Design review: an antibody Fv against a SnoaL-like domain protein from Paracoccaceae

The target was a SnoaL-like domain-containing protein from Paracoccaceae, and the binder was an antibody Fv, a heavy-chain and a light-chain variable domain. Every structure and every verdict on binding below was computed, not measured at the bench, so whether any of these designs truly binds remains unknown. Residues are numbered sequentially along each chain as shown.

Target sequence: MRETVSKYVQNIADALVAGDASSLGRFYRYPLAVFMNDSISVELNEEASVKIFYDRRETLLRSGVKDIETRVLEVKEETDGRLRVTADWNFLTESRRVIAQNKLRYFCRVETDGELTIEIIEFLERNMGSMPDLMESVSRLH

Starting design: VH: EVQLVESGGGLVKPGGSLRLSCAASGYTFSTYSIHWVRQAPGKGLEWIGYIYPSEGYKHYNEKFKTRFTISVDKAKNSAYLQMNSLRAEDTAVYYCTRLGDLSFAFAYWGQGTLVTVSS VL: DIQMTQSPSSLSASVGDRVTITCRASEDISGLLAWYQQKPGKVPKLLIYDADILETGVPSRFSGTGSGTDYTLTISSLQPEDVATYFCQQYTNHPYTFGQGTKLEIK

Backbone model:
Amino acid sequence: MRETVSKYVQNIADALVAGDASSLGRFYRYPLAVFMNDSISVELNEEASVKIFYDRRETLLRSGVKDIETRVLEVKEETDGRLRVTADWNFLTESRRVIAQNKLRYFCRVETDGELTIEIIEFLERNMGSMPDLMESVSRLH
Amino acid sequence: EVQLVESGGGLVKPGGSLRLSCAASGYTFSTYSIHWVRQAPGKGLEWIGYIYPSEGYKHYNEKFKTRFTISVDKAKNSAYLQMNSLRAEDTAVYYCTRLGDLSFAFAYWGQGTLVTVSS
Amino acid sequence: DIQMTQSPSSLSASVGDRVTITCRASEDISGLLAWYQQKPGKVPKLLIYDADILETGVPSRFSGTGSGTDYTLTISSLQPEDVATYFCQQYTNHPYTFGQGTKLEIK
Repeated sequence: MRETVSKYVQNIADALVAGDASSLGRFYRYPLAVFMNDSISVELNEEASVKIFYDRRETLLRSGVKDIETRVLEVKEETDGRLRVTADWNFLTESRRVIAQNKLRYFCRVETDGELTIEIIEFLERNMGSMPDLMESVSRLH
Repeated sequence: EVQLVESGGGLVKPGGSLRLSCAASGYTFSTYSIHWVRQAPGKGLEWIGYIYPSEGYKHYNEKFKTRFTISVDKAKNSAYLQMNSLRAEDTAVYYCTRLGDLSFAFAYWGQGTLVTVSS
Repeated sequence: DIQMTQSPSSLSASVGDRVTITCRASEDISGLLAWYQQKPGKVPKLLIYDADILETGVPSRFSGTGSGTDYTLTISSLQPEDVATYFCQQYTNHPYTFGQGTKLEIK
């Protein structure tokens, strides 16, 4: 289970880096709730997420990030059968230096075929590097 | 004002191909998805798929994915539906649609173009 | 696929009657539901989106309500020009799907 979840989370990050928007129809269940600091946003359906996906990728490219490495810290089954997943996203330059980190919590639905879909995303921590304005843009990536 | 105009419908034999066009005007074409929806005579509505013109991203109803292709020409503010291996059950009025300014519902419809697949 | 089931399939009512049409989704669609009117020989017209928001230019006798899996379109006082087939549609998850339609006639 933890290895399957780790691959799932890394695939999401890889799709963002690659610009592969087909991930939005495969890895998410809509409406998708995103909790950031003191705000909530809702991506109502795939069409809403497609615009956001490409905007986030543009931000990623402008920041100098070349790769994202994820690390699953915790996988816990909730009483309603959902999986709660805590993970780090480490944002890497071409030289492999970590310039930003997000700590995220996902609430995943387990589909009947065993595939996972994210319904809720919660940003827990953001660690900015030496360039706070650039890192603030990157810190909204999930 | 937003306008969508379909064209290219007609009579085609089973196994044939046809390309439908949707000419869009009155808005910034690249910023809204274009959807294709069909209606067989006297029947309900069926969603075919969409394209997001600025990036070219598409999503198809799996029922049509192997035979139908959606594309755009941004210079002409136009979307296309290429239909291959047509069958009698593909006989329908085909519409292009656009989402509302404030909603993800189909607020704008073209007049439709009739495709008849018959021997 | 999310199946949308409308009830009734057809009905006849008199001018001035209150008319109610229902739509049931096979799973929770979170209020991302539209109602369309299609008059004979015409293209579909959006009446209501997000379950209860009236599209601009639609008469106020039309209203929508519902949540989860159960949704309702109401015409508070039926007019002769309301003769049409009415469709519900969900747009929460692909493929987007429509109800089979409800044909409304005047007695």

The starting design was modelled over a helical stretch of the target, Glu46 to Tyr54, and the loops beside it. Heavy-chain Tyr50, Tyr57 and His59 each hydrogen-bonded to target Glu46. Tyr57 also lay against target Ala21, Ser22, Val50 and Tyr54, while heavy-chain Phe104 covered target Leu44, Asn45, Glu47 and Ala48. On the other side, light-chain Glu27 formed a salt bridge with target Arg29, and light-chain Asn93 sat against Arg29 and Tyr30, its side chain hydrogen-bonding to the Tyr30 backbone. Light-chain His94 and Tyr96 hydrogen-bonded to the acidic pair, His94 to both Glu46 and Glu47, Tyr96 to Glu47 alone. This design was the first incumbent.

1. The first candidate paired heavy-chain Tyr52Gln, in CDR-H2, with light-chain Asn93Asp, in CDR-L3. Together the swaps were predicted to destabilize the complex strongly, and the incumbent stayed. Tyr52 had rested on target Val50 and Tyr54, and Asn93 had held target Arg29 and Tyr30. The model could not place the new side chains with any confidence. Gln52 gave up an aromatic ring that had covered nonpolar surface, which may have contributed, but the pair cannot be separated.

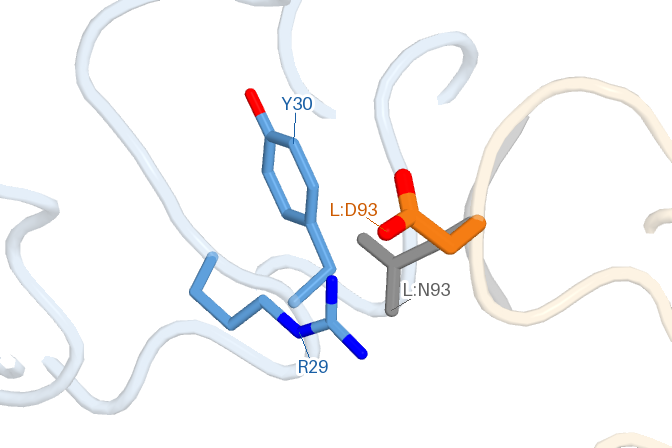
Light-chain Asn93Asp laid onto the earlier design's pose, with the old side chain gray, the new one orange, and target Arg29 and Tyr30 blue. These views use one predicted model apiece and draw its polar contacts as dashes; a bond that most other predictions lack is treated as absent in the text.

2. Next came heavy-chain Phe104Asn, in CDR-H3, together with light-chain Tyr96Arg, in CDR-L3. The combination was computed to be highly unfavorable and was not kept. Phe104 had covered target Leu44, Asn45, Glu47 and Ala48, and Tyr96 had both touched and hydrogen-bonded to Glu47. Neither replacement could be placed reliably. Asn is small and polar where Phe was large and nonpolar, a plausible part of the loss, though the Arg swap may share the blame.

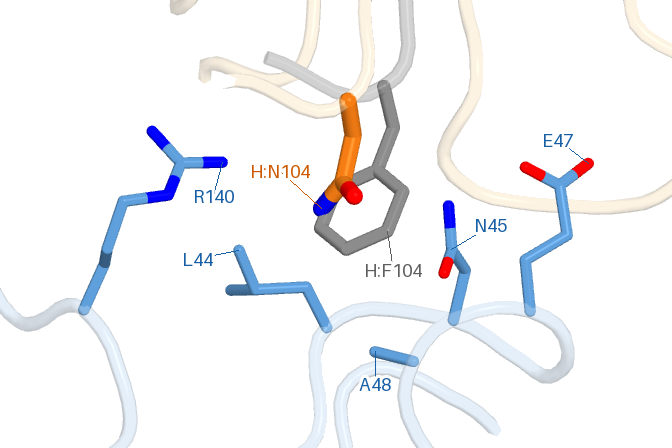
Heavy-chain Phe104Asn, with target Leu44, Asn45, Glu47, Ala48 and Arg140.

3. A single swap followed, light-chain Asp50Arg in CDR-L2. It was predicted to be very harmful, so the incumbent held. Asp50 had made no lasting contact with the target, and the position of Arg50 was uncertain in the model. The swap reversed the charge, but the contacts do not explain so large a penalty.

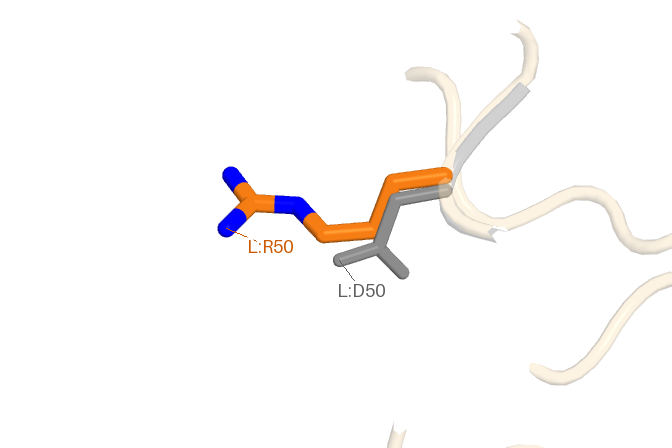
Light-chain Asp50Arg laid onto the earlier design's pose, with no target residue close enough to be drawn.

4. This candidate combined heavy-chain Ser33Val, in CDR-H1, with light-chain Ser30Tyr, in CDR-L1. The two swaps together were predicted to stabilize the complex strongly, and both were carried forward in a new incumbent. Position 33 only grazed target Glu47 before and after, while position 30 stayed against target Pro31. Elsewhere, heavy-chain His35 gained contact with Glu47, and heavy-chain Tyr57 lost its packing against Glu46 and Val50. Tyr offers Pro31 a much larger surface than Ser, which may have helped, but neither swap was tested alone.

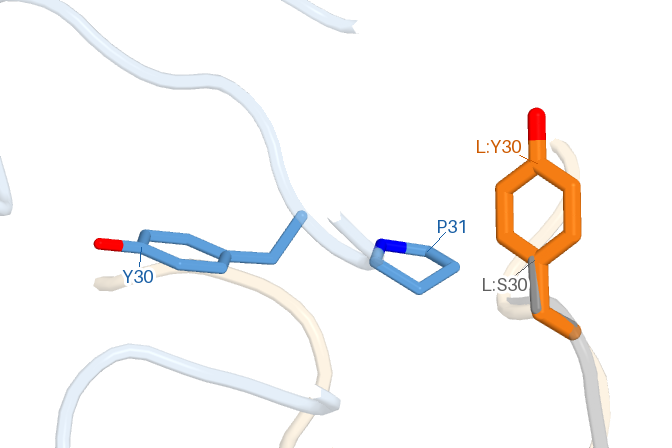
Light-chain Ser30Tyr, with target Tyr30 and Pro31.

5. Light-chain Asn93Thr was then tried by itself in CDR-L3. It was computed to be unfavorable, and Asn93 was retained. Asn93 had touched target Arg29 and Tyr30 and hydrogen-bonded through its side chain to the Tyr30 backbone; Thr93 kept no stable contact with the target. The likely reason is that Thr is smaller and lacks the amide group of Asn.

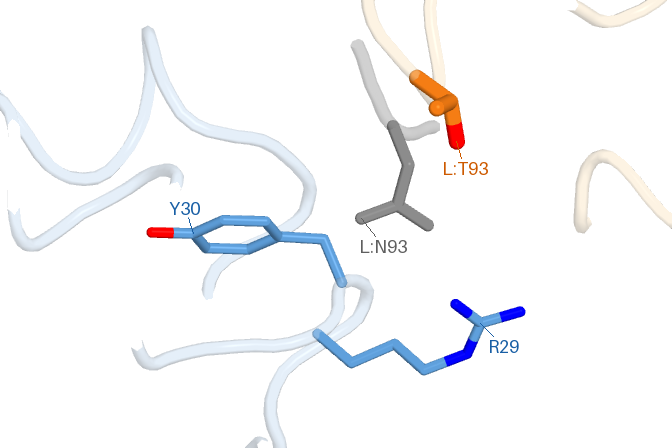
Light-chain Asn93Thr, with target Arg29 and Tyr30.

6. Heavy-chain Tyr50Ile, in CDR-H2, was joined with light-chain Tyr30Phe, in CDR-L1. As a pair they were predicted to be severely harmful, and neither was adopted. Tyr50 had hydrogen-bonded to target Glu46 and lain against both Glu46 and Glu47, while light-chain Tyr30 had covered Pro31. The model gave no trustworthy placement for either new residue. Ile has neither a ring nor a polar group to offer the acidic pair, so it is the likelier culprit, but this candidate does not prove it.

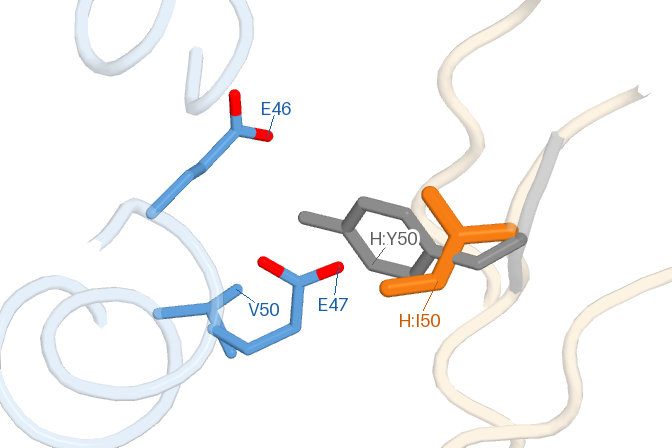
Heavy-chain Tyr50Ile laid onto the earlier design's pose, with target Glu46, Glu47 and Val50.

7. Light-chain Tyr91Phe, in CDR-L3, removed a single hydroxyl group. Even so, it was predicted to destabilize the complex strongly, and the incumbent remained. The residue's backbone hydrogen bond to target Asn45 survived. Farther away, heavy-chain His35, Leu99 and Phe104 lost their contact with Glu47, while heavy-chain Tyr57 regained packing against Glu46 and Val50. The hydroxyl evidently mattered to the prediction, but the contacts do not show why.

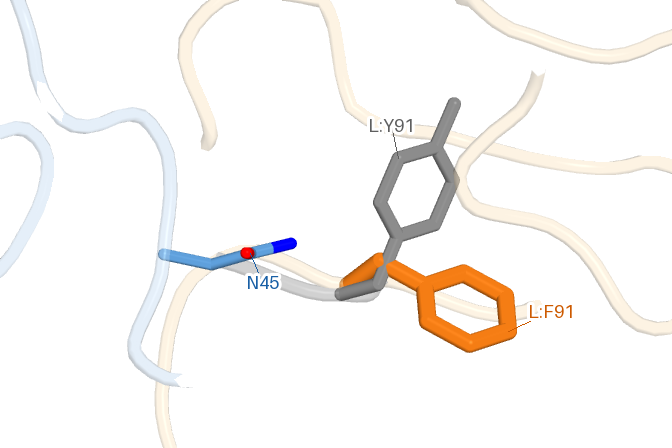
Light-chain Tyr91Phe, with target Asn45.

8. Heavy-chain Phe104Leu, in CDR-H3, was tested with light-chain Tyr30His, in CDR-L1. The pair was predicted to be harmless, with no real change in either direction, and the incumbent was kept. Leu104 still touched target Leu44 and Ala48 but let go of Asn45 and Glu47, and His30 stayed against Pro31. Leu is smaller than Phe but still nonpolar, which may be why the contact with Leu44 and Ala48 lasted. Opposing effects from the two swaps cannot be excluded.

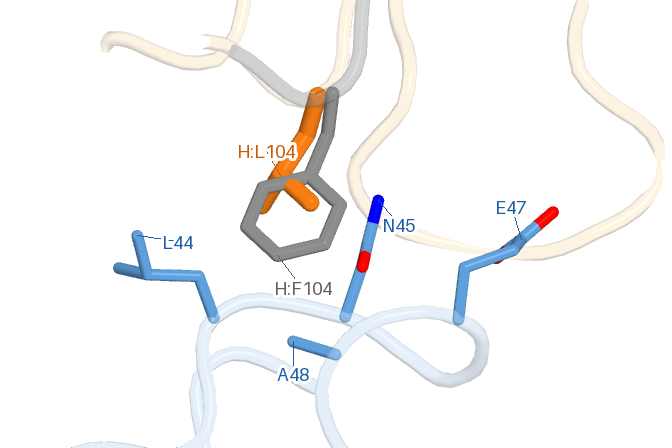
Heavy-chain Phe104Leu, with target Leu44, Asn45, Glu47 and Ala48.

9. Two light-chain swaps came together here, Leu32Val in CDR-L1 and Thr92Asp in CDR-L3. The result was computed to be strongly unfavorable, and neither was carried forward. Leu32 had rested on target Leu44, and Thr92 had only brushed Tyr30, Pro31, Leu44 and Asn45. Both new side chains were left without a dependable position. Asp92 introduced a negative charge and Val32 a modest trim, but this candidate alone could not say which one did the damage.

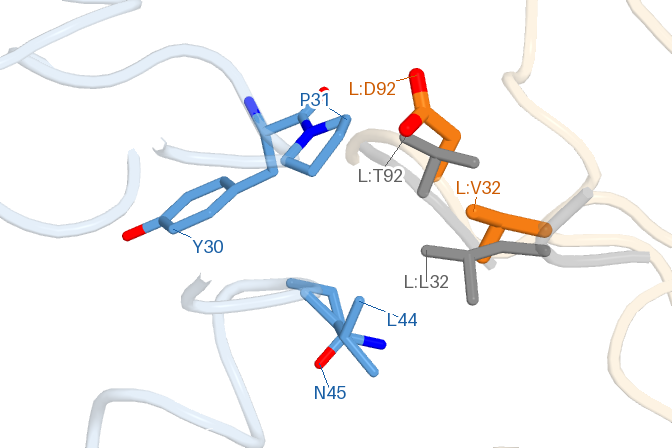
Light-chain Leu32Val and Thr92Asp laid onto the earlier design's pose, with target Tyr30, Pro31, Leu44 and Asn45.

10. Light-chain Leu32Val was next examined on its own. It was predicted to be helpful, and Val32 entered the incumbent. The contacts by themselves would not have suggested this: Val32 touched target Leu44 only lightly, and heavy-chain Phe104 lost its packing against Leu44 and Asn45. The gain therefore goes unexplained. It does shift suspicion for the previous candidate toward Asp92, or toward Asp92 and Val32 in combination.

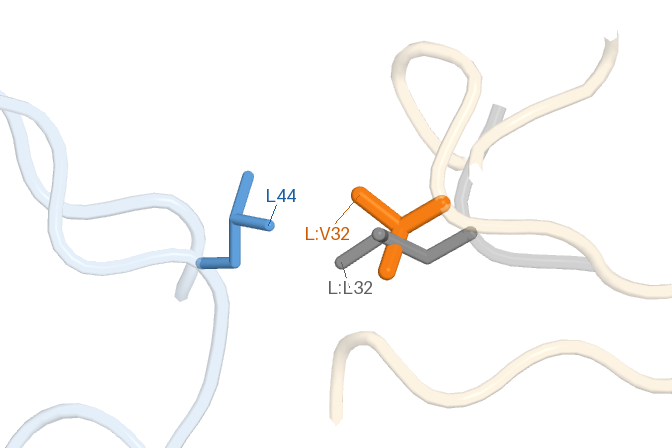
Light-chain Leu32Val, with target Leu44.

11. Heavy-chain Tyr50Gln and Glu55Asp, both in CDR-H2, formed the following candidate. They were jointly predicted to be very harmful, and the incumbent stood. Tyr50 had hydrogen-bonded to target Glu46 and covered Glu46 and Glu47; Glu55 had lain against Tyr54. Neither new residue settled into a credible pose. Gln is polar but has no aromatic ring, so lost ring contact is a reasonable suspect here, as it was for Ile50. The shorter Asp55 may also have contributed.

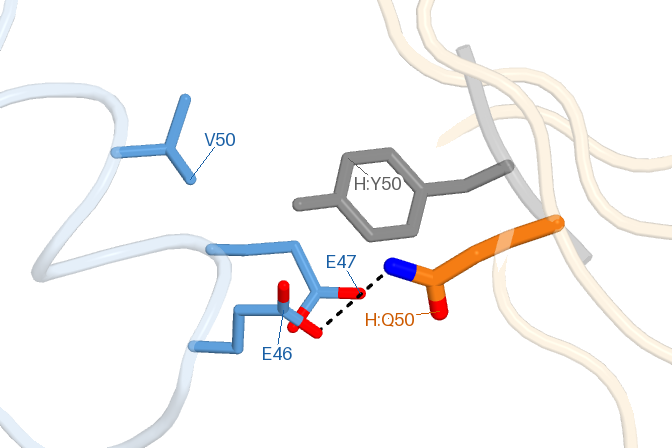
Heavy-chain Tyr50Gln, with target Glu46, Glu47 and Val50.

12. Heavy-chain Tyr57Val, in CDR-H2, was a lone swap. It was computed to be strongly unfavorable, so Tyr57 stayed. Tyr57 had nestled against target Ala21, Ser22 and Tyr54 and hydrogen-bonded to Glu46, whereas Val57 had no reliable placement. Val is much smaller and cannot form a side-chain hydrogen bond, which probably accounts for the loss.

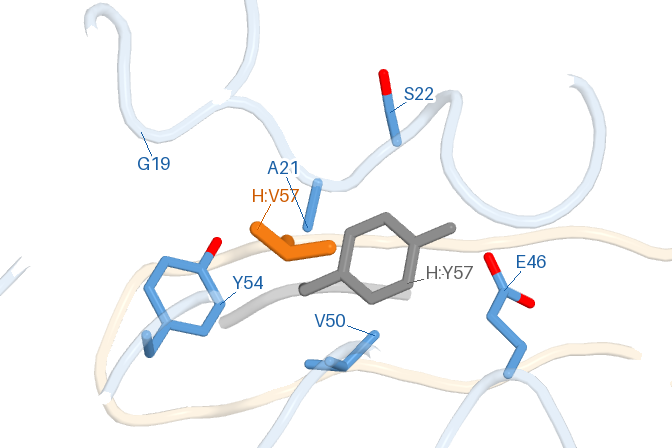
Heavy-chain Tyr57Val, with target Gly19, Ala21, Ser22, Glu46, Val50 and Tyr54.

13. Light-chain Asp50Arg returned, this time in an incumbent that already held heavy-chain Val33 and light-chain Tyr30 and Val32. In this setting it was predicted to stabilize the complex, and Arg50 was carried forward. Asp50 had barely met target Leu44, while Arg50 lay firmly against it, as Val32 now did. Light-chain Thr92 gained a side-chain hydrogen bond to the Leu44 backbone, and heavy-chain Phe104 gained a backbone hydrogen bond to Asn45 while losing contact with Glu47. The longer Arg side chain may simply have reached Leu44 where Asp could not. Which earlier swap made the difference was not tested.

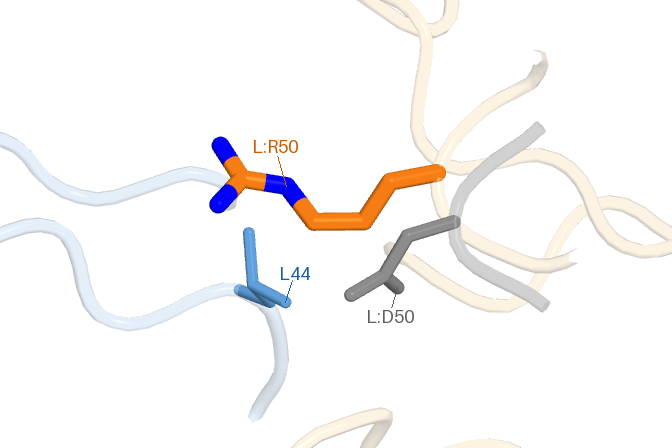
Light-chain Asp50Arg, with target Leu44.

14. Heavy-chain Tyr57Asn, in CDR-H2, was combined with light-chain Asn93Ser, in CDR-L3. The pair was predicted to destabilize the complex strongly, and both swaps were dropped. Asn57 merely skimmed target Ala21, Ser22 and Tyr54, which Tyr57 had covered well, and Ser93 lost the hold on Arg29 and Tyr30. Heavy-chain Tyr52 also lost contact with Lys51, and heavy-chain His59 lost both its packing and its hydrogen bond with Glu46. Both replacements were smaller than the originals, a likely cause, though their shares cannot be divided.

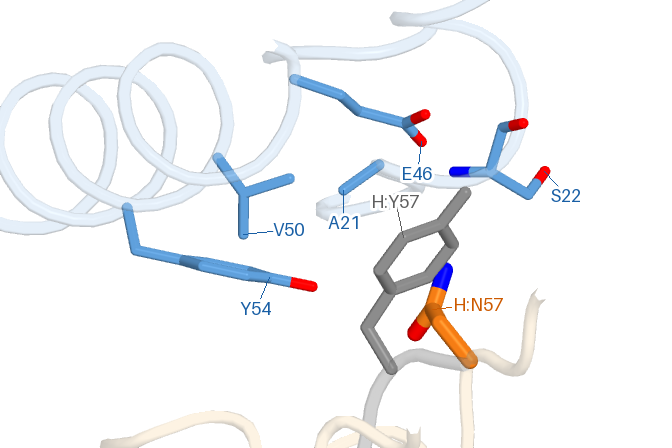
Heavy-chain Tyr57Asn, with target Ala21, Ser22, Glu46, Val50 and Tyr54.

The best design overall was the incumbent set by the second Asp50Arg candidate. It carried heavy-chain Ser33Val and light-chain Ser30Tyr, Leu32Val and Asp50Arg, and was predicted to be far more favorable than the starting design.

Final design: VH: EVQLVESGGGLVKPGGSLRLSCAASGYTFSTYVIHWVRQAPGKGLEWIGYIYPSEGYKHYNEKFKTRFTISVDKAKNSAYLQMNSLRAEDTAVYYCTRLGDLSFAFAYWGQGTLVTVSS VL: DIQMTQSPSSLSASVGDRVTITCRASEDIYGVLAWYQQKPGKVPKLLIYRADILETGVPSRFSGTGSGTDYTLTISSLQPEDVATYFCQQYTNHPYTFGQGTKLEIK

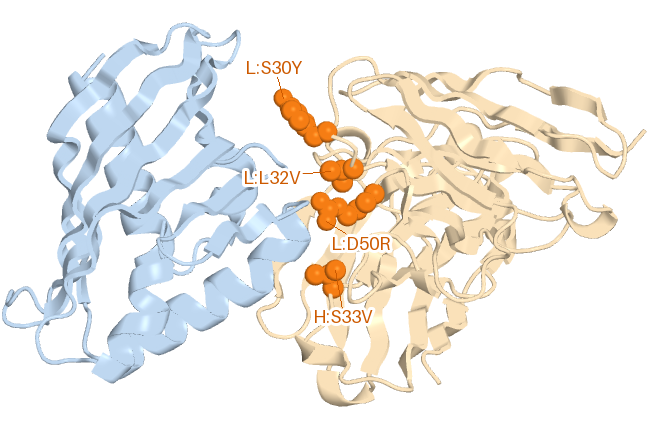
The whole final complex, with the target pale blue, the binder pale orange, and the side chains that differ from the start shown as orange spheres.

What the predictions favored for this target was a broad, largely aromatic surface with polar groups facing the acidic pair, Glu46 and Glu47. The firmest lessons came from single swaps. Heavy-chain position 57 wanted Tyr against Ala21, Ser22 and Tyr54, and Val was strongly disfavored. Light-chain position 93 wanted Asn to hold Arg29 and the Tyr30 backbone, and Thr fell short. Light-chain position 91 wanted Tyr rather than Phe, for reasons the contacts left open. Light-chain position 32 favored Val over Leu.

Other lessons carry more doubt. Heavy-chain Tyr50 appeared important beside Glu46 and Glu47, since both candidates replacing it did badly, but each included a second swap. Heavy-chain position 104 seemed to need a nonpolar side chain near Leu44 and Ala48: Leu was tolerated alongside another swap, while Asn appeared in a failing pair. Light-chain Tyr30 suited Pro31 in the best design, though its own effect was never isolated. Arg at light-chain position 50 was favored only after the other changes were in place, so it should be judged in context. The predictions advise against shrinking the aromatic contacts in CDR-H2, and against adding a negative charge at light-chain position 92 without testing it alone.